# Designing a minibinder against an Activator of Hsp90 ATPase 1 family protein

The target was an Activator of Hsp90 ATPase 1 family protein from Cyanobacteriota.

Target sequence: MLGNFQQSNLRIAVGVGETTIRESLVKTDKLRQWLMPQTLSSDLPDTLESGLTFTSSLGFVTIEHKVEIVNQNSLRLLLSQGIDGYHEWVWGDGWVQSRLEGISLLPLKLGQTFSLLKFRQFLLSHEQHKTLQE

Starting binder sequence: VSMDALIEFYINMILSALYPGTPDAEDYVRELYDMVIEDYKDNPEFVEEFKRRFAKRYREVKEELA

Backbone model:
Amino acid sequence: MLGNFQQSNLRIAVGVGETTIRESLVKTDKLRQWLMPQTLSSDLPDTLESGLTFTSSLGFVTIEHKVEIVNQNSLRLLLSQGIDGYHEWVWGDGWVQSRLEGISLLPLKLGQTFSLLKFRQFLLSHEQHKTLQE
Amino acid sequence: VSMDALIEFYINMILSALYPGTPDAEDYVRELYDMVIEDYKDNPEFVEEFKRRFAKRYREVKEELA
């Protein structure tokens, strides 16, 4: 067994509408932007689809993701390598929630918090840029 | 995974929050820093080395972004 079973569920306010949240989670060009400095595998389609497998990497950590469910208000990723579990996103106008569950040597709540803060940081920057460019 | 590699991983991850330049970036850095300290509180060697290297790297990044 590699590490301990962990679970973490965290909801944050993001101050943007659900359409913007969804695009930022499911459009692969947006994913690449807010996940920096993490890198994603190449040759991804424009939008995440059920059955798609991709990797994300930061330093010595590489995680494989398989898109299990993607619909209007939720995204569920099955995780392997580095984490053995899943990551589920749910959102609505002005909020996003992340549920991360699995077995890992790394503290999953720390990684979840990092991802959510980077995501909120991206959304706020993107909305300011959009307003200025209109 | 060595202590050195793990410290480097956390420092790079945390300090990456400074580069977009958003007003909340320093709050994010503080929150993540405190989480690492809490998660490793039972390993004082790790905590002491992490604090020392983080302080040095934080100053370097702030000077880079100035």

All structures and binding outcomes here were computed, and none was measured by experiment.

## Trial 1: V1D

Binder V1, in the N-terminal loop, rested against target F60. With V1D, the binder was predicted to bind far less tightly than the starting design, which was kept. The aspartate found no lasting partner, binder F9 lost contact with target F60, and binder D39 with target P107. A charged group was probably a poor cover for an aromatic ring.

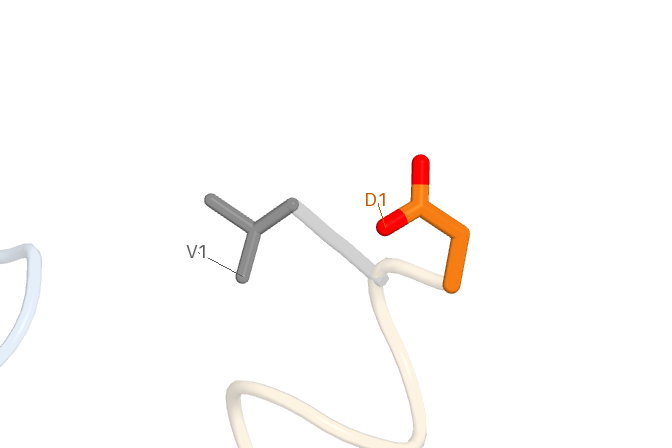
V1D, with the old binder laid onto the new pose, the old side chain gray and the new one orange; target residues, blue in close-ups, are too distant to be drawn here. In every panel, a dashed line is a polar contact in that particular model; some don't hold up in repeat predictions, and the text doesn't count them.

## Trial 2: M35Q

Binder M35, in helix 2, lay across target K109, L110 and T113. When M35Q was modelled, the starting design remained the better binder. Glutamine still touched L110 and formed hydrogen bonds to its backbone and to T113, but left K109. The new bonds may not have repaid the cost of taking an amide out of water.

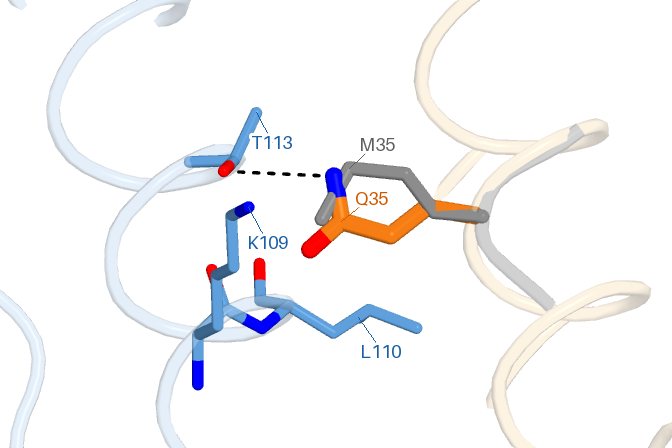
M35Q beside target K109, L110 and T113.

## Trial 3: Y10Q

Binder Y10, in helix 1, leaned on target L110. Y10Q, compared with the starting design, was predicted to reduce affinity sharply and was dropped. The complex could not be modelled reliably, so the new contacts were unknown. The loss of a broad ring against leucine was a plausible cause.

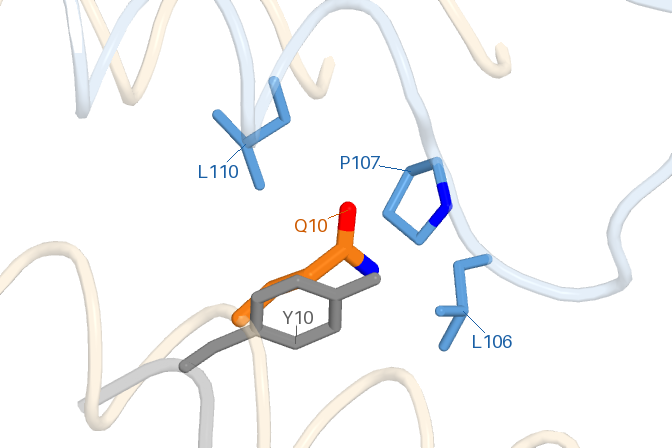
Y10Q with target L106, P107 and L110.

## Trial 4: F9L and Y28Q

Binder F9, in helix 1, contacted target L58, F60 and V61. Binder Y28, in helix 2, touched target L117 and Q121 and hydrogen-bonded to R120. The F9L and Y28Q variant showed poorer predicted binding and was set aside.

L9 no longer reached V61, although binder A5 now met F60. Q28 kept the packing partners of tyrosine but traded the R120 bond for bonds to Q121 and the L117 backbone. Thinner coverage of the hydrophobic patch may have hurt, but the effects of the two mutations could not be separated.

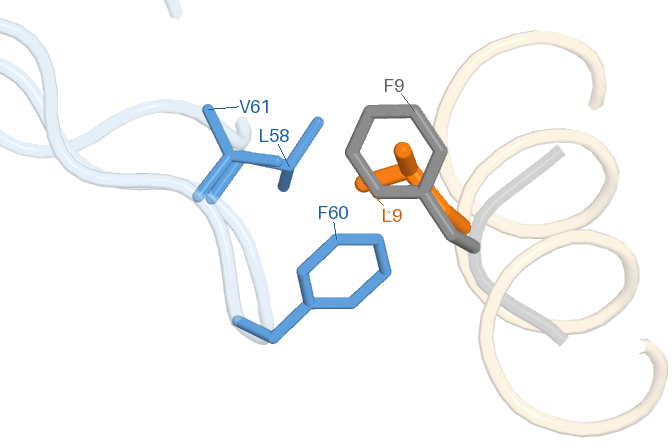
F9L beside target L58, F60 and V61.

## Trial 5: F9D

This mutation put aspartate in place of the binder ring that covered target L58, F60 and V61. For F9D, predicted binding was much lower, and the starting design stood. No dependable binding arrangement emerged, probably because these nonpolar side chains offered nothing to stabilize a charge.

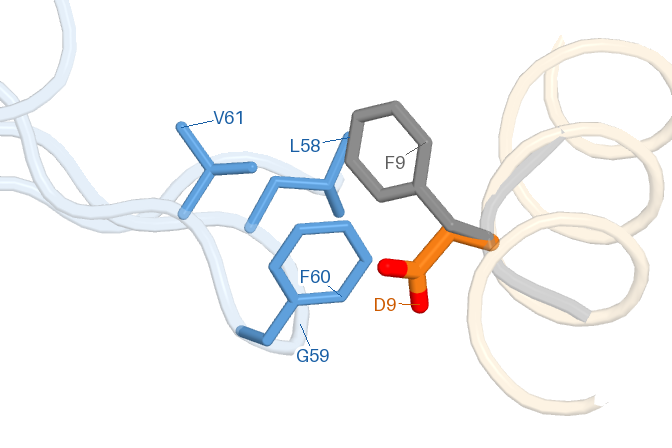
F9D laid onto the earlier design's pose, with target L58, G59, F60 and V61.

## Trial 6: Y10F

Y10F removed the hydroxyl from the binder tyrosine next to target L110. With it, the binder was predicted to bind about as tightly, so tyrosine stayed. Phenylalanine touched target P107 as well as L110. Together with Y10Q, this suggested that the ring mattered and the hydroxyl was dispensable.

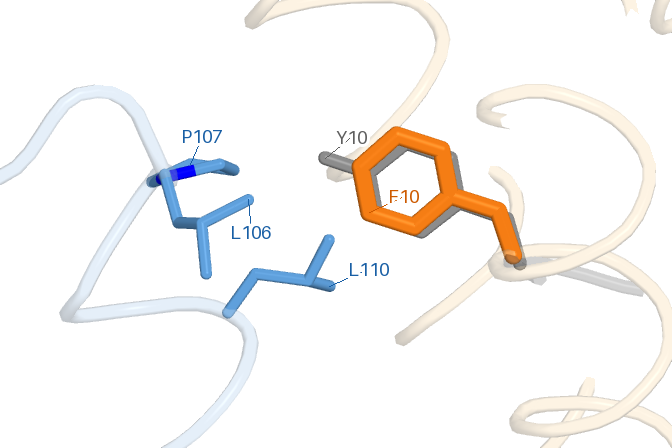
Y10F near target L106, P107 and L110.

## Trial 7: N12I

Binder N12, in helix 1, had no persistent contact with the target. Once N12I was made, the starting design was outperformed in predicted binding, and the variant became the best design so far. Isoleucine settled against target P37, and binder S16 gained a hydrogen bond to target K118. A nonpolar side chain on the proline ring likely extended the buried surface.

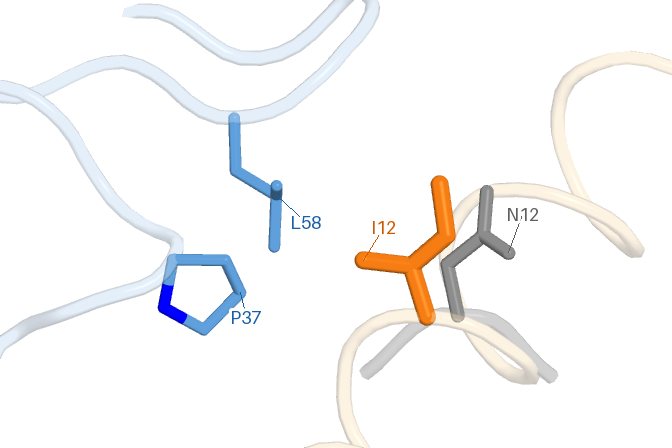
N12I with target P37 and L58.

## Trial 8: I12W and A17H

In binder helix 1, I12 touched target P37, while the backbone of A17 hydrogen-bonded to target Q121. I12W with A17H, compared with the best design so far, was predicted to reduce affinity greatly, and neither was kept. The binder could not be placed with confidence. Tryptophan may have been too bulky, or histidine badly suited in shape or polarity, but neither was tested alone.

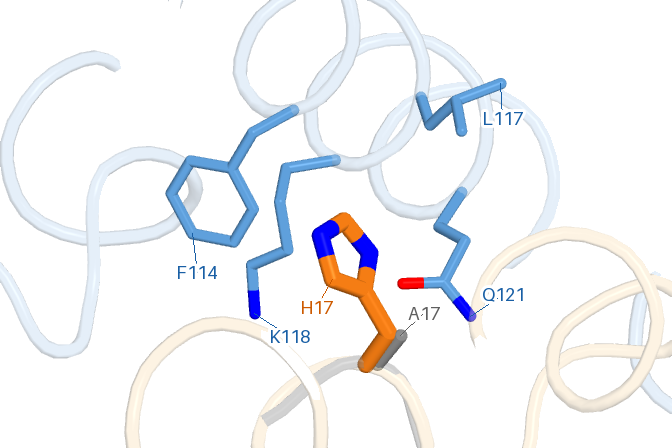
A17H laid onto the earlier design's pose, with target F114, L117, K118 and Q121.

## Trial 9: P23N and Y28A

Binder P23, in the loop between the helices, had no regular target partner, whereas Y28 engaged target L117, R120 and Q121. The P23N and Y28A variant showed essentially unchanged predicted binding and was not adopted. N23 stayed out of the interface, and A28 only grazed L117 and Q121. The tyrosine apparently contributed less than its contacts implied, unless P23N offset its loss.

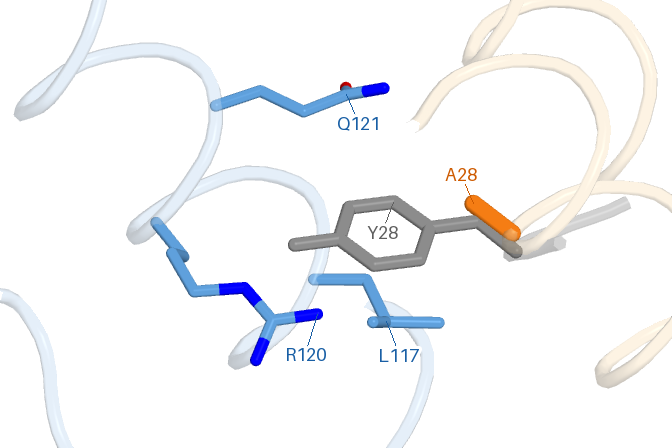
Y28A opposite target L117, R120 and Q121.

## Trial 10: L6A and D24M

Binder L6, in helix 1, pressed against target F60, and binder D24, in the loop, brushed target R120. For L6A with D24M, computed binding was far lower, and the pair was discarded. The modelled complex was too uncertain to assign contacts. Uncovering F60 would fit the result of V1D, although D24M could also have been responsible.

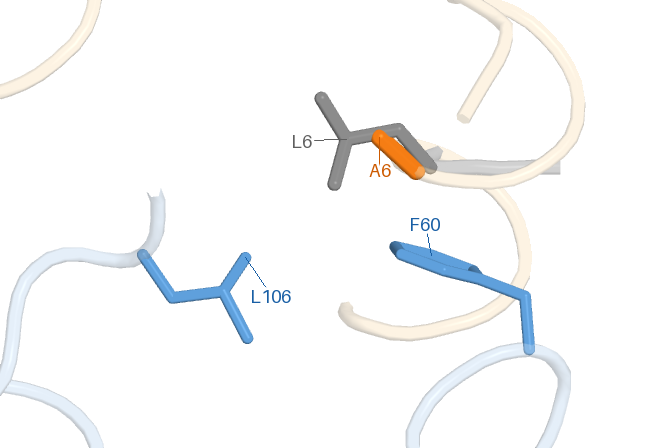
L6A laid onto the earlier design's pose, with target F60 and L106.

## Trial 11: P20I

Binder P20, in the connecting loop, sat against target Q121. With P20I, the binder was expected to bind much less tightly, so proline remained. Isoleucine touched target K118 and Q121. Binder S16 lost its bond to K118, and target P107 exchanged its contact with binder D39 for one with Y10. These shifts did not readily explain so large a drop; proline may have held the loop in shape.

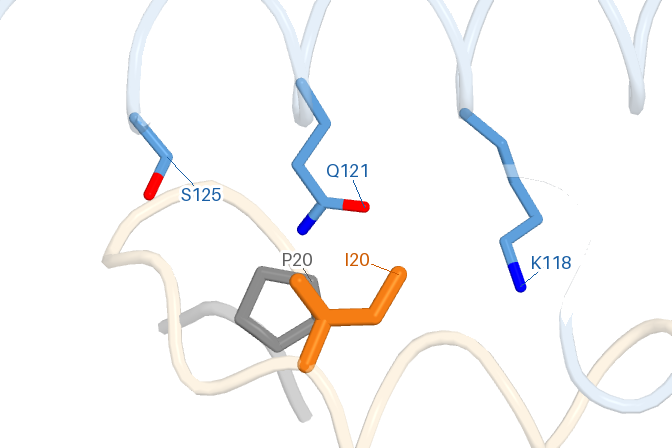
P20I near target K118, Q121 and S125.

## Trial 12: V36L

Binder V36, in helix 2, contacted target L110. When V36L was introduced, the best design so far was roughly matched in predicted binding and kept its place. Leucine met the same L110, suggesting room for either aliphatic side chain. The bond from binder S16 to target K118 disappeared at no evident cost.

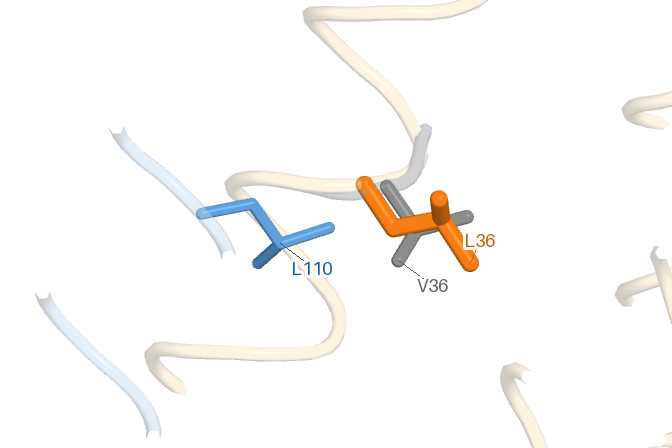
V36L beside target L110.

## Trial 13: A17L

Binder A17, in helix 1, engaged the target only through its backbone hydrogen bond to Q121. A17L, compared with the best design so far, was predicted to enhance affinity and was carried forward with N12I.

Leucine preserved that bond and reached target F114, L117 and K118, although binder S16 again lost its bond to K118. It probably filled a largely nonpolar space that alanine had left open. Size alone at this position was therefore an unlikely explanation for trial 8.

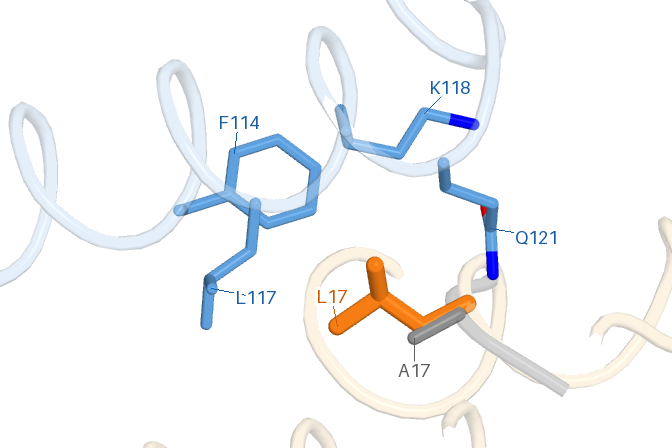
A17L among target F114, L117, K118 and Q121.

## Trial 14: M35Q

M35Q was tried on the updated binder, where M35 still spanned target K109, L110 and T113. The variant showed poorer predicted binding, and methionine was retained. This time glutamine touched only L110, without hydrogen bonds. A decline in both backgrounds suggested a preference for methionine's flexible, nonpolar chain.

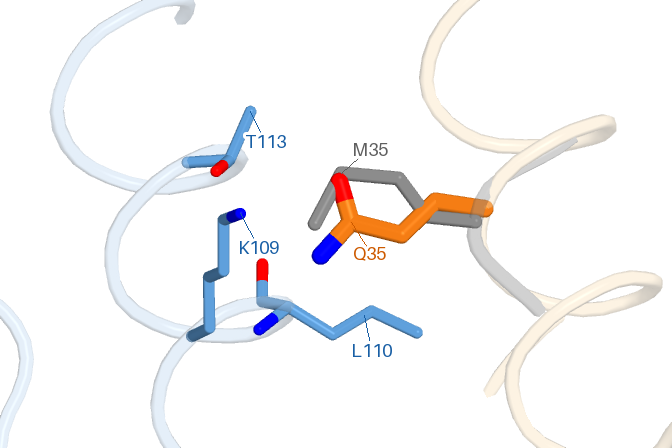
M35Q with target K109, L110 and T113.

## Trial 15: Y28D and K41G

Binder Y28 now lay against target L117 and Q121 without its earlier bond to R120. Binder K41, in a loop, made no consistent target contact. For Y28D with K41G, predicted binding was higher, and both mutations were carried forward.

D28 still touched L117, formed a salt bridge with R120 and hydrogen-bonded to Q121, while G41 gained no partner. Binder L17 added packing against Q121, binder T22 lost its bond to Q121, and binder M13 left target L58. Pairing opposite charges was the likeliest benefit, but an effect of glycine on the loop could not be excluded.

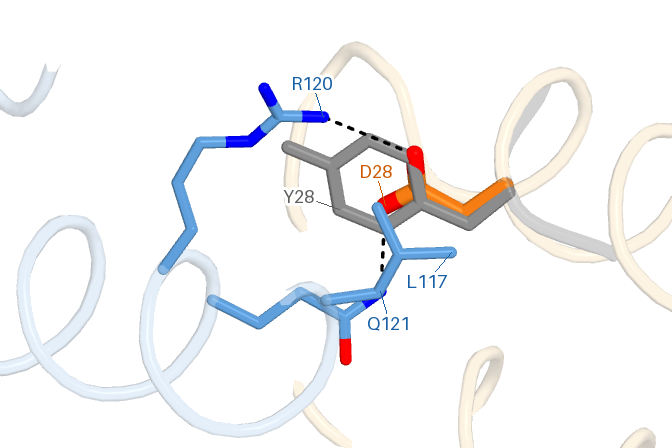
Y28D facing target L117, R120 and Q121.

## Trial 16: E31D

Binder E31, in helix 2, only skimmed target T113 and L117. With E31D, the binder was predicted to bind about as tightly, and glutamate stayed. The shorter aspartate made no lasting contact, and binder T22 lost touch with target L124. Position 31 seemed peripheral.

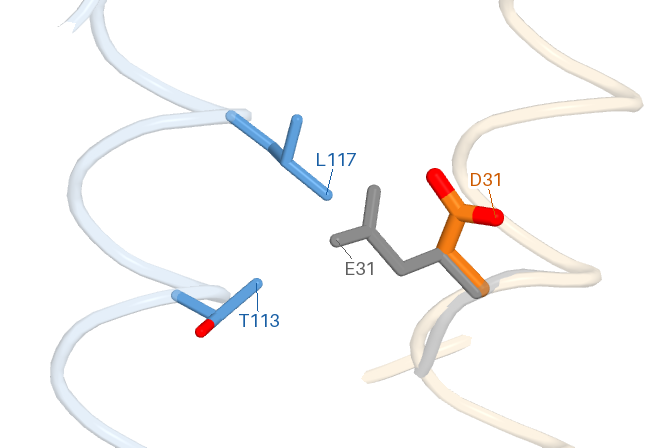
E31D near target T113 and L117.

## The final design and what the target wants

The best design overall carried N12I, A17L, Y28D and K41G. It was predicted to bind far better than the starting design, with a confidently modelled interface.

Final binder sequence: VSMDALIEFYIIMILSLLYPGTPDAEDDVRELYDMVIEDYGDNPEFVEEFKRRFAKRYREVKEELA

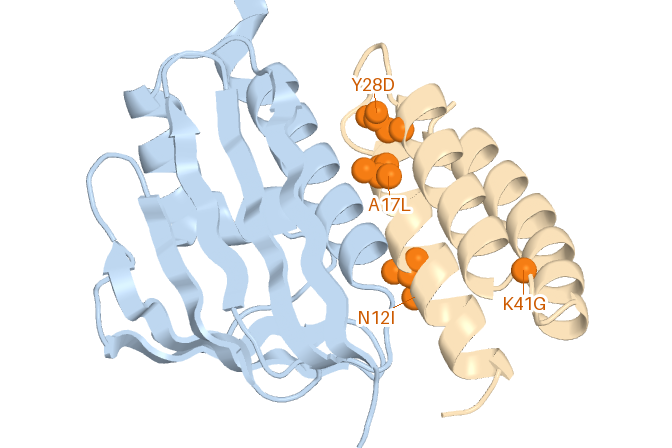
The final complex, with the target pale blue, the binder pale orange and side chains that differ from the start as orange spheres.

The predictions favored broad nonpolar coverage of two target surfaces. On the patch formed by target L58, F60 and V61, they favored hydrophobic binder residues at positions 1 and 9, and probably 6, with isoleucine at 12 extending the contact to target P37. Along the target helix bearing L110, F114 and L117, they favored an aromatic ring at binder position 10, leucine at 17, methionine at 35 and either valine or leucine at 36. Binder M13 and L32 also lay against this helix but were never varied.

Polar contacts seemed best placed near target R120 and Q121, where binder D28 was favored, though only tested together with K41G. The predictions argued against putting aspartate beside target F60, replacing the binder's Y10 or M35 with glutamine, and exchanging its loop proline at 20 for isoleucine. Extra hydrogen bonds alone were no guarantee of better predicted binding.